# Mutating a minibinder against a Pedobacter cupin domain

## The starting design

The target is a cupin type-2 domain-containing protein from an unclassified Pedobacter, and the binder is a helical miniprotein of 92 residues.

Target sequence: MNSFWLFNSKLEIIGDLERTGTAFDIVEGIFPPGTQSPVHIHSQYSETIYVVEGNLTVYIPGESKELKAGDTYFIPTNVPHCLINPSTDASCKALAVASTNGFSKLIRAVGLPVVEGEDSPAGQHDMALAMQIMAEVGDSIIAPPGSRP

Starting binder sequence: MKLTKEEIEKVKKKLKFAHEQKKLLEAWLNAAETGDYEGAKAATGLEEVELPSEEEFKKWAKENIKNFEEGIEGLKEVEKKLKKKLEEAAKQ

Computed backbone of the complex, before any changes:
């Protein structure tokens, strides 16, 4: 199983330790219109974003960057950030390359398997487990969705 | 015994991290309830944070504090079980 719903986003683990034997992650995400992540920090891995289709805005302290298809953005370890799909009517498809398997570990533990022909099962994540895995991989939430660092 | 001690240390690190995360969420909730955001900004290191509506923020903070409390309880149970394993190994 390599395709998951995590909250409102559809994620496919293209590569990680389990699927491809790699110590880094490649994850494809489909982000619905208006998706806003919380402001968060990855203390154990960096993240490189490549936009495949649509638009994505990245915020870090003192900077915002609008990404379109073909654009990339590097988020260093320990840098607060949030990701926003600014569109009101179009999804964004992007790749995330994470420098460890921290992201895929969260996805596999907390993500809900994609079932063909079914939409995201809203409000069904095990949030206590999510917290435990976040603590394990060093991910922290600094401010709620809708916030800007 | 060495392996179990390493597992206990990993759980302790997770507990410390989870408590720190809960403390941050509580600082934000207190800021929303009192209107004084300086403490939350200092705790997070984010000097110019734009927040969503106060109502949405309070709901989100309360839900996440509860989630972290449940996760902390779960980690404490794991620590308790590992400590029992260590005690049993020391008797042999």
């Amino acid at each position: 199983m390599n395709s998951f719903w995590l909250f409102n986003s559809k994620l496919e683990i293209i590569g990680d330790l389990e699927r491809t034997g790699t110590a880094f992650d490649i994850v494809e995400g489909i982000f619905p219109p208006g998706t806003q992540s919380p402001v968060h920090i990855h203390s154990q891995y960096s993240e490189t974003i490549y936009v495949v289709e649509g638009n994505l805005t990245v915020y870090i302290p003192g900077e915002s960057k609008e990404l379109k298809a073909g654009d990339t953005y590097f988020i260093p370890t320990n840098v607060p950030h949030c990701l926003i799909n600014p569109s009101t009517d179009a999804s964004c498809k992007a790749l995330a390359v994470a420098s460890t398997n921290g992201f895929s570990k969260l996805i596999r533990a907390v993500g809900l398997p994609v079932v063909e022909g079914e939409d995201s099962p809203a409000g069904q994540h095990d949030m206590a487990l999510a917290m435990q895995i976040m603590a394990e991989v060093g991910d922290s939430i600094i401010a709620p969705p809708g916030s800007r660092p | 015994m060495k392996l179990t001690k390493e597992e206990i240390e990993k759980v302790k690190k997770k507990l410390k991290f989870a408590h720190e995360q809960k403390k941050l969420l509580e600082a934000w909730l207190n800021a929303a309830e009192t209107g004084d955001y300086e403490g939350a900004k200092a705790a997070t290191g984010l000097e110019e944070v734009e927040l969503p509506s106060e109502e949405e923020f309070k709901k989100w903070a309360k839900e996440n504090i509860k989630n972290f409390e449940e996760g902390i309880e779960g980690l404490k149970e794991v620590e308790k079980k590992l400590k029992k394993k260590l005690e049993e190994a020391a008797k042999q």

The binder lies along three consecutive target segments: a helix bearing Met127, Met131, Gln132, Ala135 and Glu136, a strand from Asp139 to Ala143, and a proline-rich loop from Pro144 to Pro149. Binder helix 1 spans the target's helix and strand, while helix 3 reaches all three segments. Between these helices, binder Leu46, Glu50 and Pro52 meet the target loop.

All structures and binding outcomes here are computed, not measured. Each variant is made from, and compared with, the best design so far, called the incumbent.

## L46F/G74H

Relative to the starting design, L46F/G74H makes the predicted interaction weaker. Binder Leu46 originally nestles against target Pro80, Ile142 and Pro149, while Gly74 in helix 3 grazes target Gln132. Both replacements add bulky rings and may crowd the interface, but the variant cannot be placed reliably enough to tell.

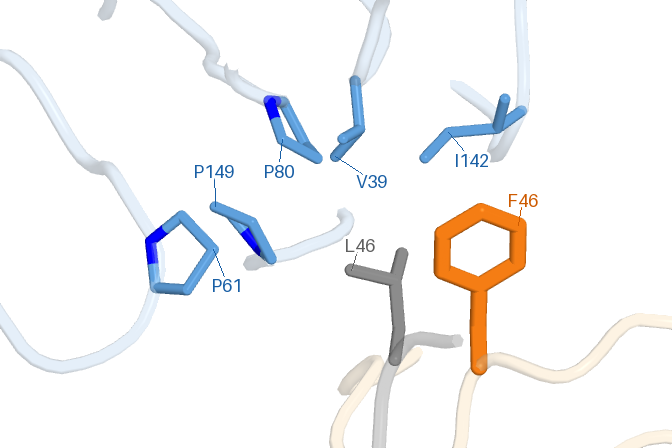
L46F near target Pro80, Ile142 and Pro149, with the old side chain gray, the new one orange and target residues blue. The close-ups each come from a single predicted structure, whose polar contacts are dashed; some don't hold up in repeat predictions, and the text doesn't count them.

## F17W/G71T

The F17W/G71T variant is predicted to bind less tightly than the incumbent. Binder Phe17 covers target Ala135 and Gly138 through Ser140, and Gly71 lies just off the target helix. Tryptophan and threonine both need more room, but with no dependable model of this complex, neither can be singled out.

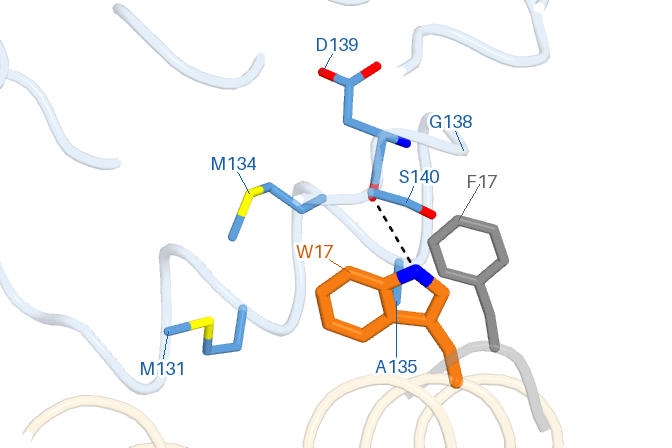
F17W beside target Ala135, Gly138, Asp139 and Ser140.

## F57L

Against the incumbent, F57L wins on predicted binding by a large margin. This helix 3 position rests on target Pro144 as either phenylalanine or leucine. Elsewhere, contacts are actually lost, including the salt bridge from binder Lys14 to target Glu136. The smaller side chain may let the binder settle better, but the contacts do not explain the gain. F57L is carried forward.

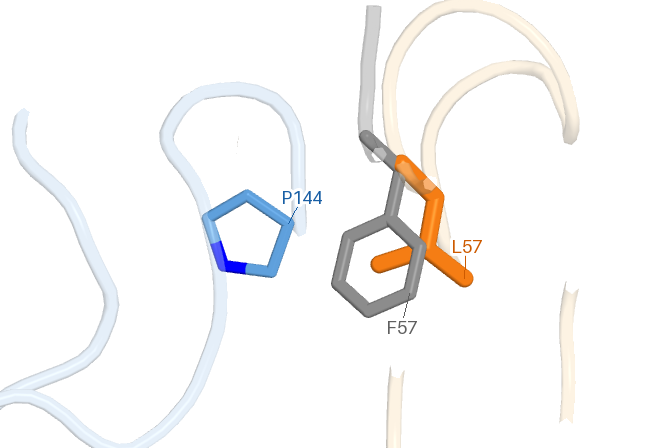
F57L next to target Pro144.

## E50D

When E50D is introduced, the modelled complex is about as tight as before. Both acids at this binder loop position lean on target Arg148 and form a backbone-to-backbone hydrogen bond with it. That bond does not use the side chain, which probably explains why shortening it matters little. Glu50 stays.

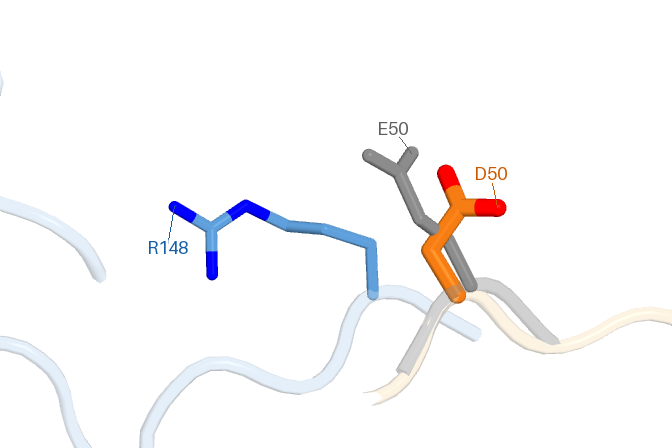
E50D beside target Arg148.

## K14L/L75W

K14L/L75W leaves the predicted interaction neither clearly stronger nor weaker. In binder helix 1, position 14 trades target Ala135 for Met131 and Gln132. In helix 3, Trp75 touches target Gln132 just as leucine does, while binder Phe17 slips off target Asp139 and Ser140. The added hydrophobic surface appears to rearrange the packing without improving it, and neither mutation is kept.

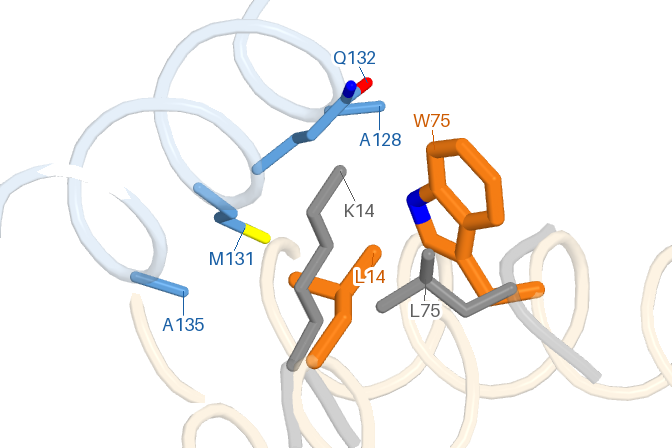
K14L and L75W around target Met131, Gln132 and Ala135.

## E33R/L75M

The E33R/L75M variant is expected to bind more tightly than the incumbent. Binder position 33, in helix 1, has no lasting target contact with either charge. Position 75 moves from polar target Gln132 to Met131 and Ala135, a plausible hydrophobic seat for flexible methionine. Binder Leu25 also gains target Met131 and Trp28 gains Pro144, although Gln21 loses its hydrogen bond to the target strand. An indirect effect of Arg33 cannot be excluded, so the credit is shared. Both mutations are carried forward.

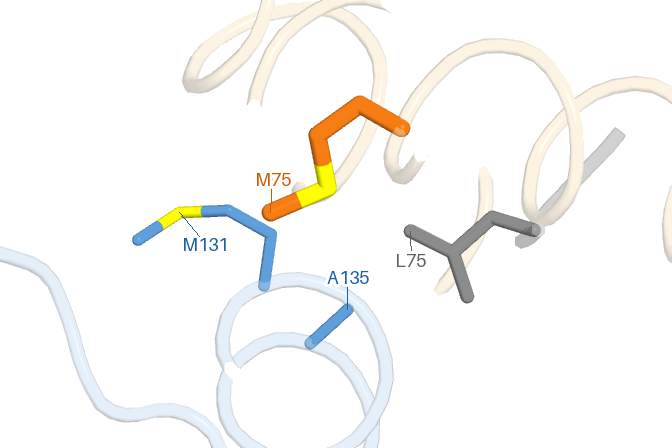
L75M beside target Met131 and Ala135, with the old binder superimposed on the new pose.

## L24G

L24G loses heavily to the incumbent on predicted binding. Leu24, in binder helix 1, packs against target Ile142, and glycine removes that contact. Binder Trp28, a turn away, also loses its hydrogen bond to the Ile142 backbone and its contact with target Pro144. Leucine seems to support this whole patch, and glycine may additionally loosen the helix. Leu24 stays.

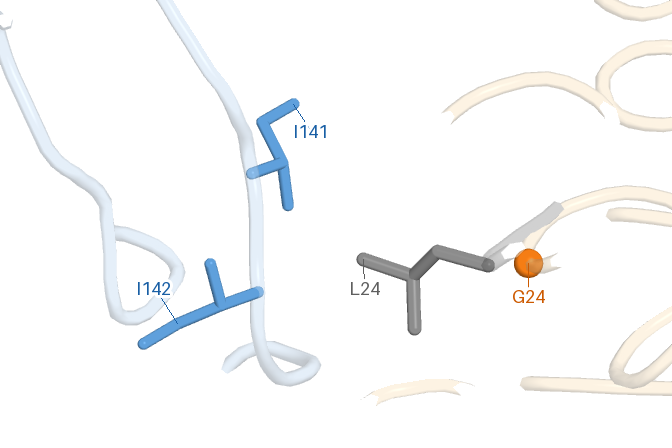
L24G opposite target Ile141 and Ile142.

## L46G/E48K

With L46G/E48K, the modelled complex is weaker. Binder position 46 gives up target Pro80 and Ile142, while position 48 only brushes target Arg148 and Pro149, before and after. Binder Trp28 and Thr44 also let go of Ile142, and new contacts elsewhere do not appear to compensate. Lost hydrophobic cover is a reasonable explanation, though placing lysine near arginine could contribute. The pair is discarded.

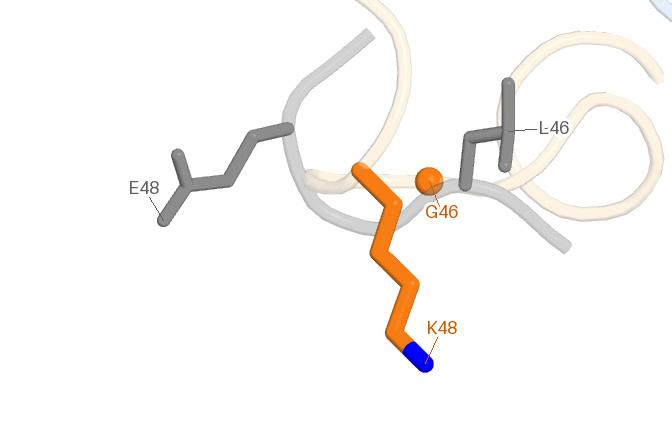
L46G and E48K, with the old binder superimposed on the new pose and no target residue near enough to draw.

## L24I

Relative to the incumbent, L24I makes the predicted interaction weaker. Isoleucine still reaches target Ile142, and binder Leu46 even regains target Pro149, so the contacts offer no clear cause. Isoleucine branches closer to the backbone than leucine and may fit the site or the helix less well. Together with L24G, this suggests that shape matters as well as hydrophobicity. Leu24 is retained.

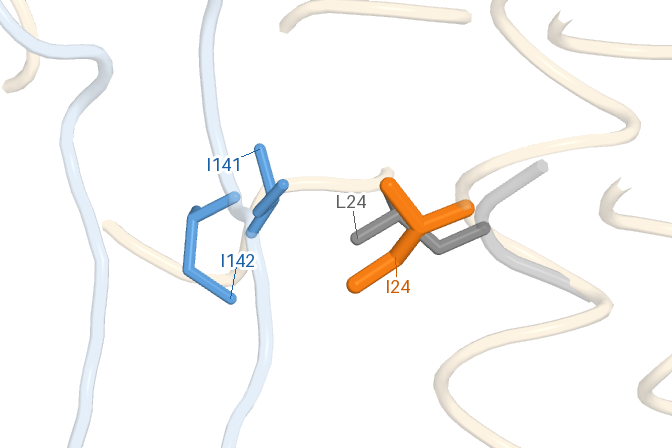
L24I opposite target Ile141 and Ile142.

## M75L/V78F

The M75L/V78F variant is computed to bind more tightly than the incumbent. Binder position 75 returns to leucine, keeping target Met131 but releasing Ala135. One turn along helix 3, Phe78 retains valine's contacts with target Gln132 and Ala135 and extends to Glu136. Binder Lys14 also returns to target Glu136, Trp28 gains Ala143, and Asn67 forms a hydrogen bond with Gln124.

The broad ring plausibly covers more of the target helix, although its effect is not separated from that of Leu75. Both mutations are carried forward, alongside Arg33 and Leu57.

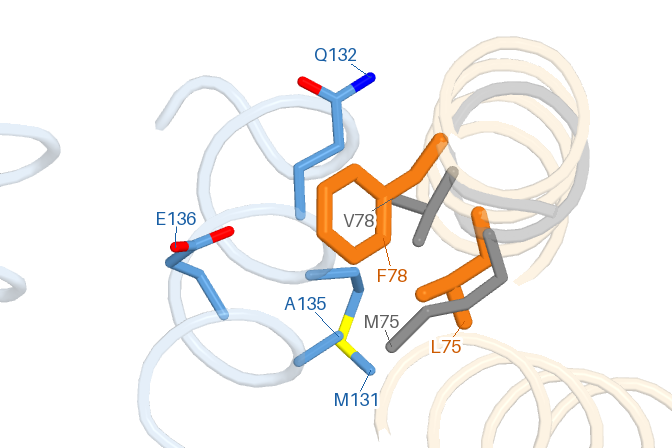
V78F and M75L against target Met131, Gln132, Ala135 and Glu136.

## G71M/G74F

Against the incumbent, G71M/G74F likely loses on binding, and by a wide margin. These binder glycines face the target helix, with Gly74 hydrogen-bonding through its backbone to Gln132. Met71 now contacts target Met127 and Met131, and Phe74 contacts Met131 and Gln132. However, the backbone bond disappears, along with the binder's Asn67 bond to target Gln124 and Leu25 contact with Met131. The new side chains may wedge the helices apart. Neither is kept.

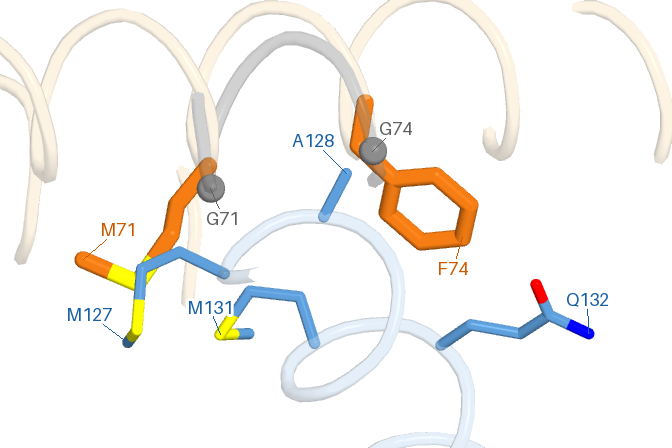
G74F and G71M facing target Met127, Ala128, Met131 and Gln132.

## G71I

When G71I is introduced, the predicted complex is much weaker. Isoleucine presses on target Met127 and Met131, which glycine only skims. Binder Leu25 again loses target Met131, and Pro52 loses Pro144. This single mutation shows that bulk at position 71 can suffice to hurt the prediction, probably by preventing close approach. That reading also fits the threonine and methionine variants. Gly71 stays.

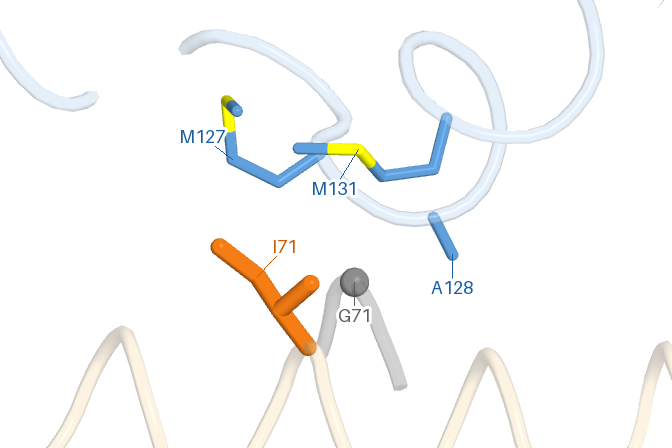
G71I facing target Met127, Ala128 and Met131.

## Q21L/N67S

Q21L/N67S leaves predicted binding roughly unchanged. In binder helix 1, Leu21 keeps glutamine's contact with target Ser140 and adds Met131 and Ala135. In helix 3, the shorter Ser67 still touches target Met127 but lacks asparagine's hydrogen bond to Gln124. A hydrophobic gain may offset a polar loss, or both may be minor. The incumbent stands.

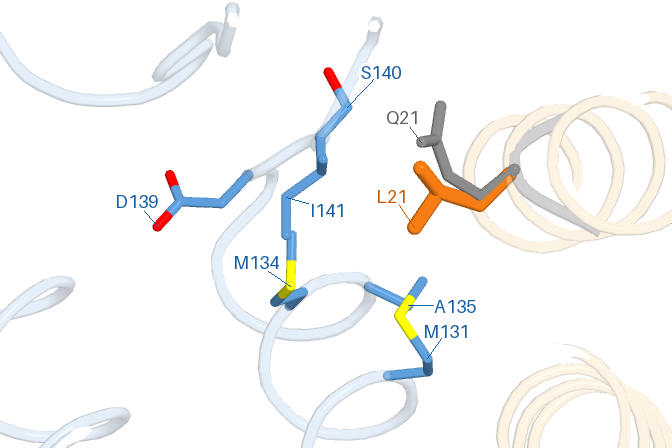
Q21L among target Met131, Ala135, Ser140 and Ile141.

## K66E

The K66E variant is predicted to bind about as tightly as the incumbent. Lys66, in binder helix 3, makes only glancing contact with target Gln124, and glutamate makes no persistent contact. Neighboring Asn67 loses its bond to Gln124 at no evident cost, suggesting that this edge of the interface contributes little. K66E is not adopted.

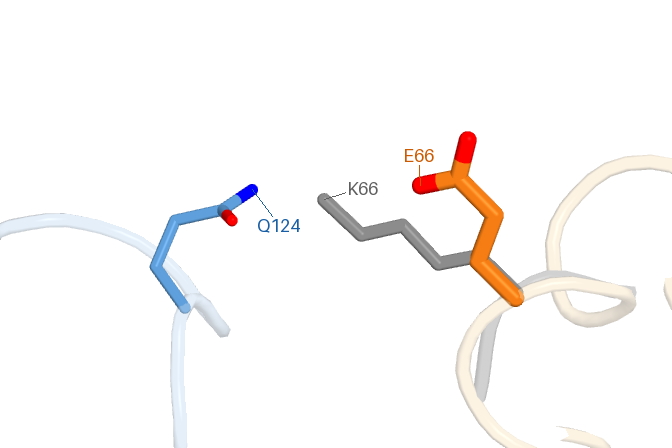
K66E near target Gln124.

## F17E/P52V

Against the incumbent, F17E/P52V likely ties on binding. Binder position 17 exchanges packing on target Ala135, Gly138 and Asp139 for a hydrogen bond to Ser43. In the binder loop, Val52 preserves contact with target Pro144, Gly146 and Ser147 and adds a backbone hydrogen bond to Ser147, perhaps because valine has the amide hydrogen that proline lacks. Binder Trp28 loses its bond to target Ile142, while Gln21 gains one to Ile141. These exchanges may balance, and the incumbent is retained.

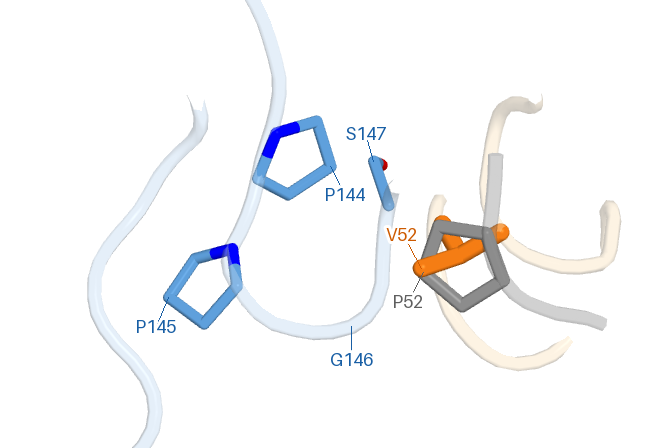
P52V along target Pro144, Pro145, Gly146 and Ser147.

## E70L/L75A

With E70L/L75A, the complex is expected to be weaker. In binder helix 3, Leu70 packs against target Met127, which glutamate scarcely reaches, but Ala75 is too short to hold target Met131. The hydrogen bonds from binder Asn67 and Gly74 also vanish. Leucine, methionine and tryptophan at position 75 all reach the target helix, so truncation is a plausible cause, though it is not isolated. Neither mutation is kept.

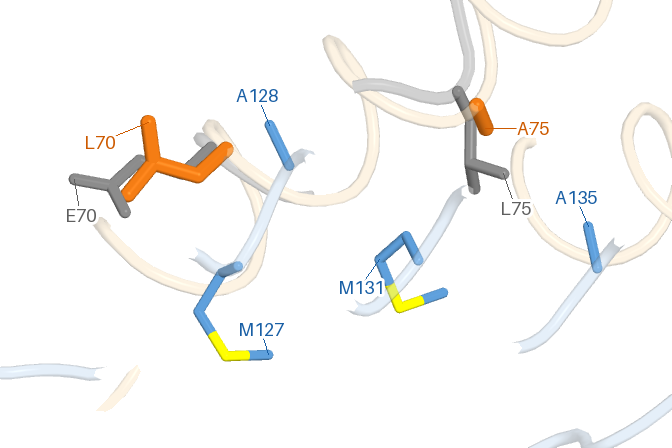
E70L and L75A alongside target Met127, Ala128, Met131 and Ala135.

## The final design

The best design overall is E33R/F57L/V78F, with position 75 back at its original leucine. It has a confidently modelled interface and is predicted to bind far better than the starting design.

Final binder sequence: MKLTKEEIEKVKKKLKFAHEQKKLLEAWLNAARTGDYEGAKAATGLEEVELPSEEELKKWAKENIKNFEEGIEGLKEFEKKLKKKLEEAAKQ

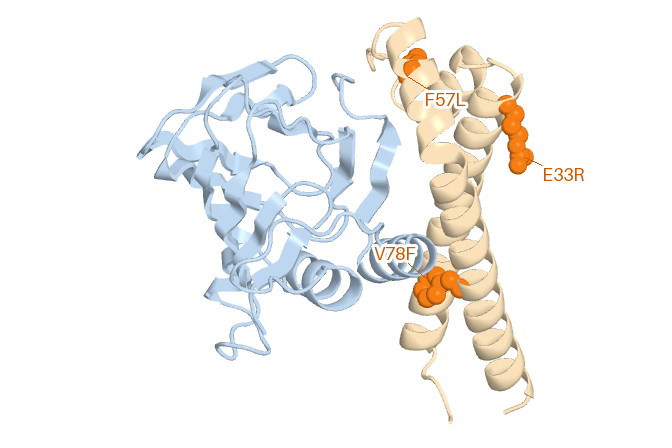
The final complex, with the target pale blue, the binder pale orange and side chains that differ from the start shown as orange spheres.

## What this target wants from a binder

Along the target's strand and loop, the predictions favor well-fitted hydrophobic side chains. Leucine at binder position 24 suits target Ile142 better than glycine or isoleucine, and leucine at 57 is strongly preferred to phenylalanine beside target Pro144. Leu46 appears worth keeping against target Pro80 and Ile142, though it is only changed in pairs. Binder Trp28 and Trp60 cover the stretch from target Ile142 to Pro145 but are untested.

Along the target helix, the predictions favor glycine at binder position 71 and, less certainly, 74. Larger side chains belong further along, with leucine or a similar residue at 75 near target Met131, and phenylalanine at 78 over Gln132, Ala135 and Glu136. Binder positions 50 and 66 tolerate the substitutions tried, as do 14, 17, 21, 52 and 67 in particular pairings.

The changes to avoid are those that strip hydrophobic cover from target Ile142 or add bulk where the helices approach most closely. In these predictions, a new contact is no guarantee of tighter binding, especially when it displaces the packing around it.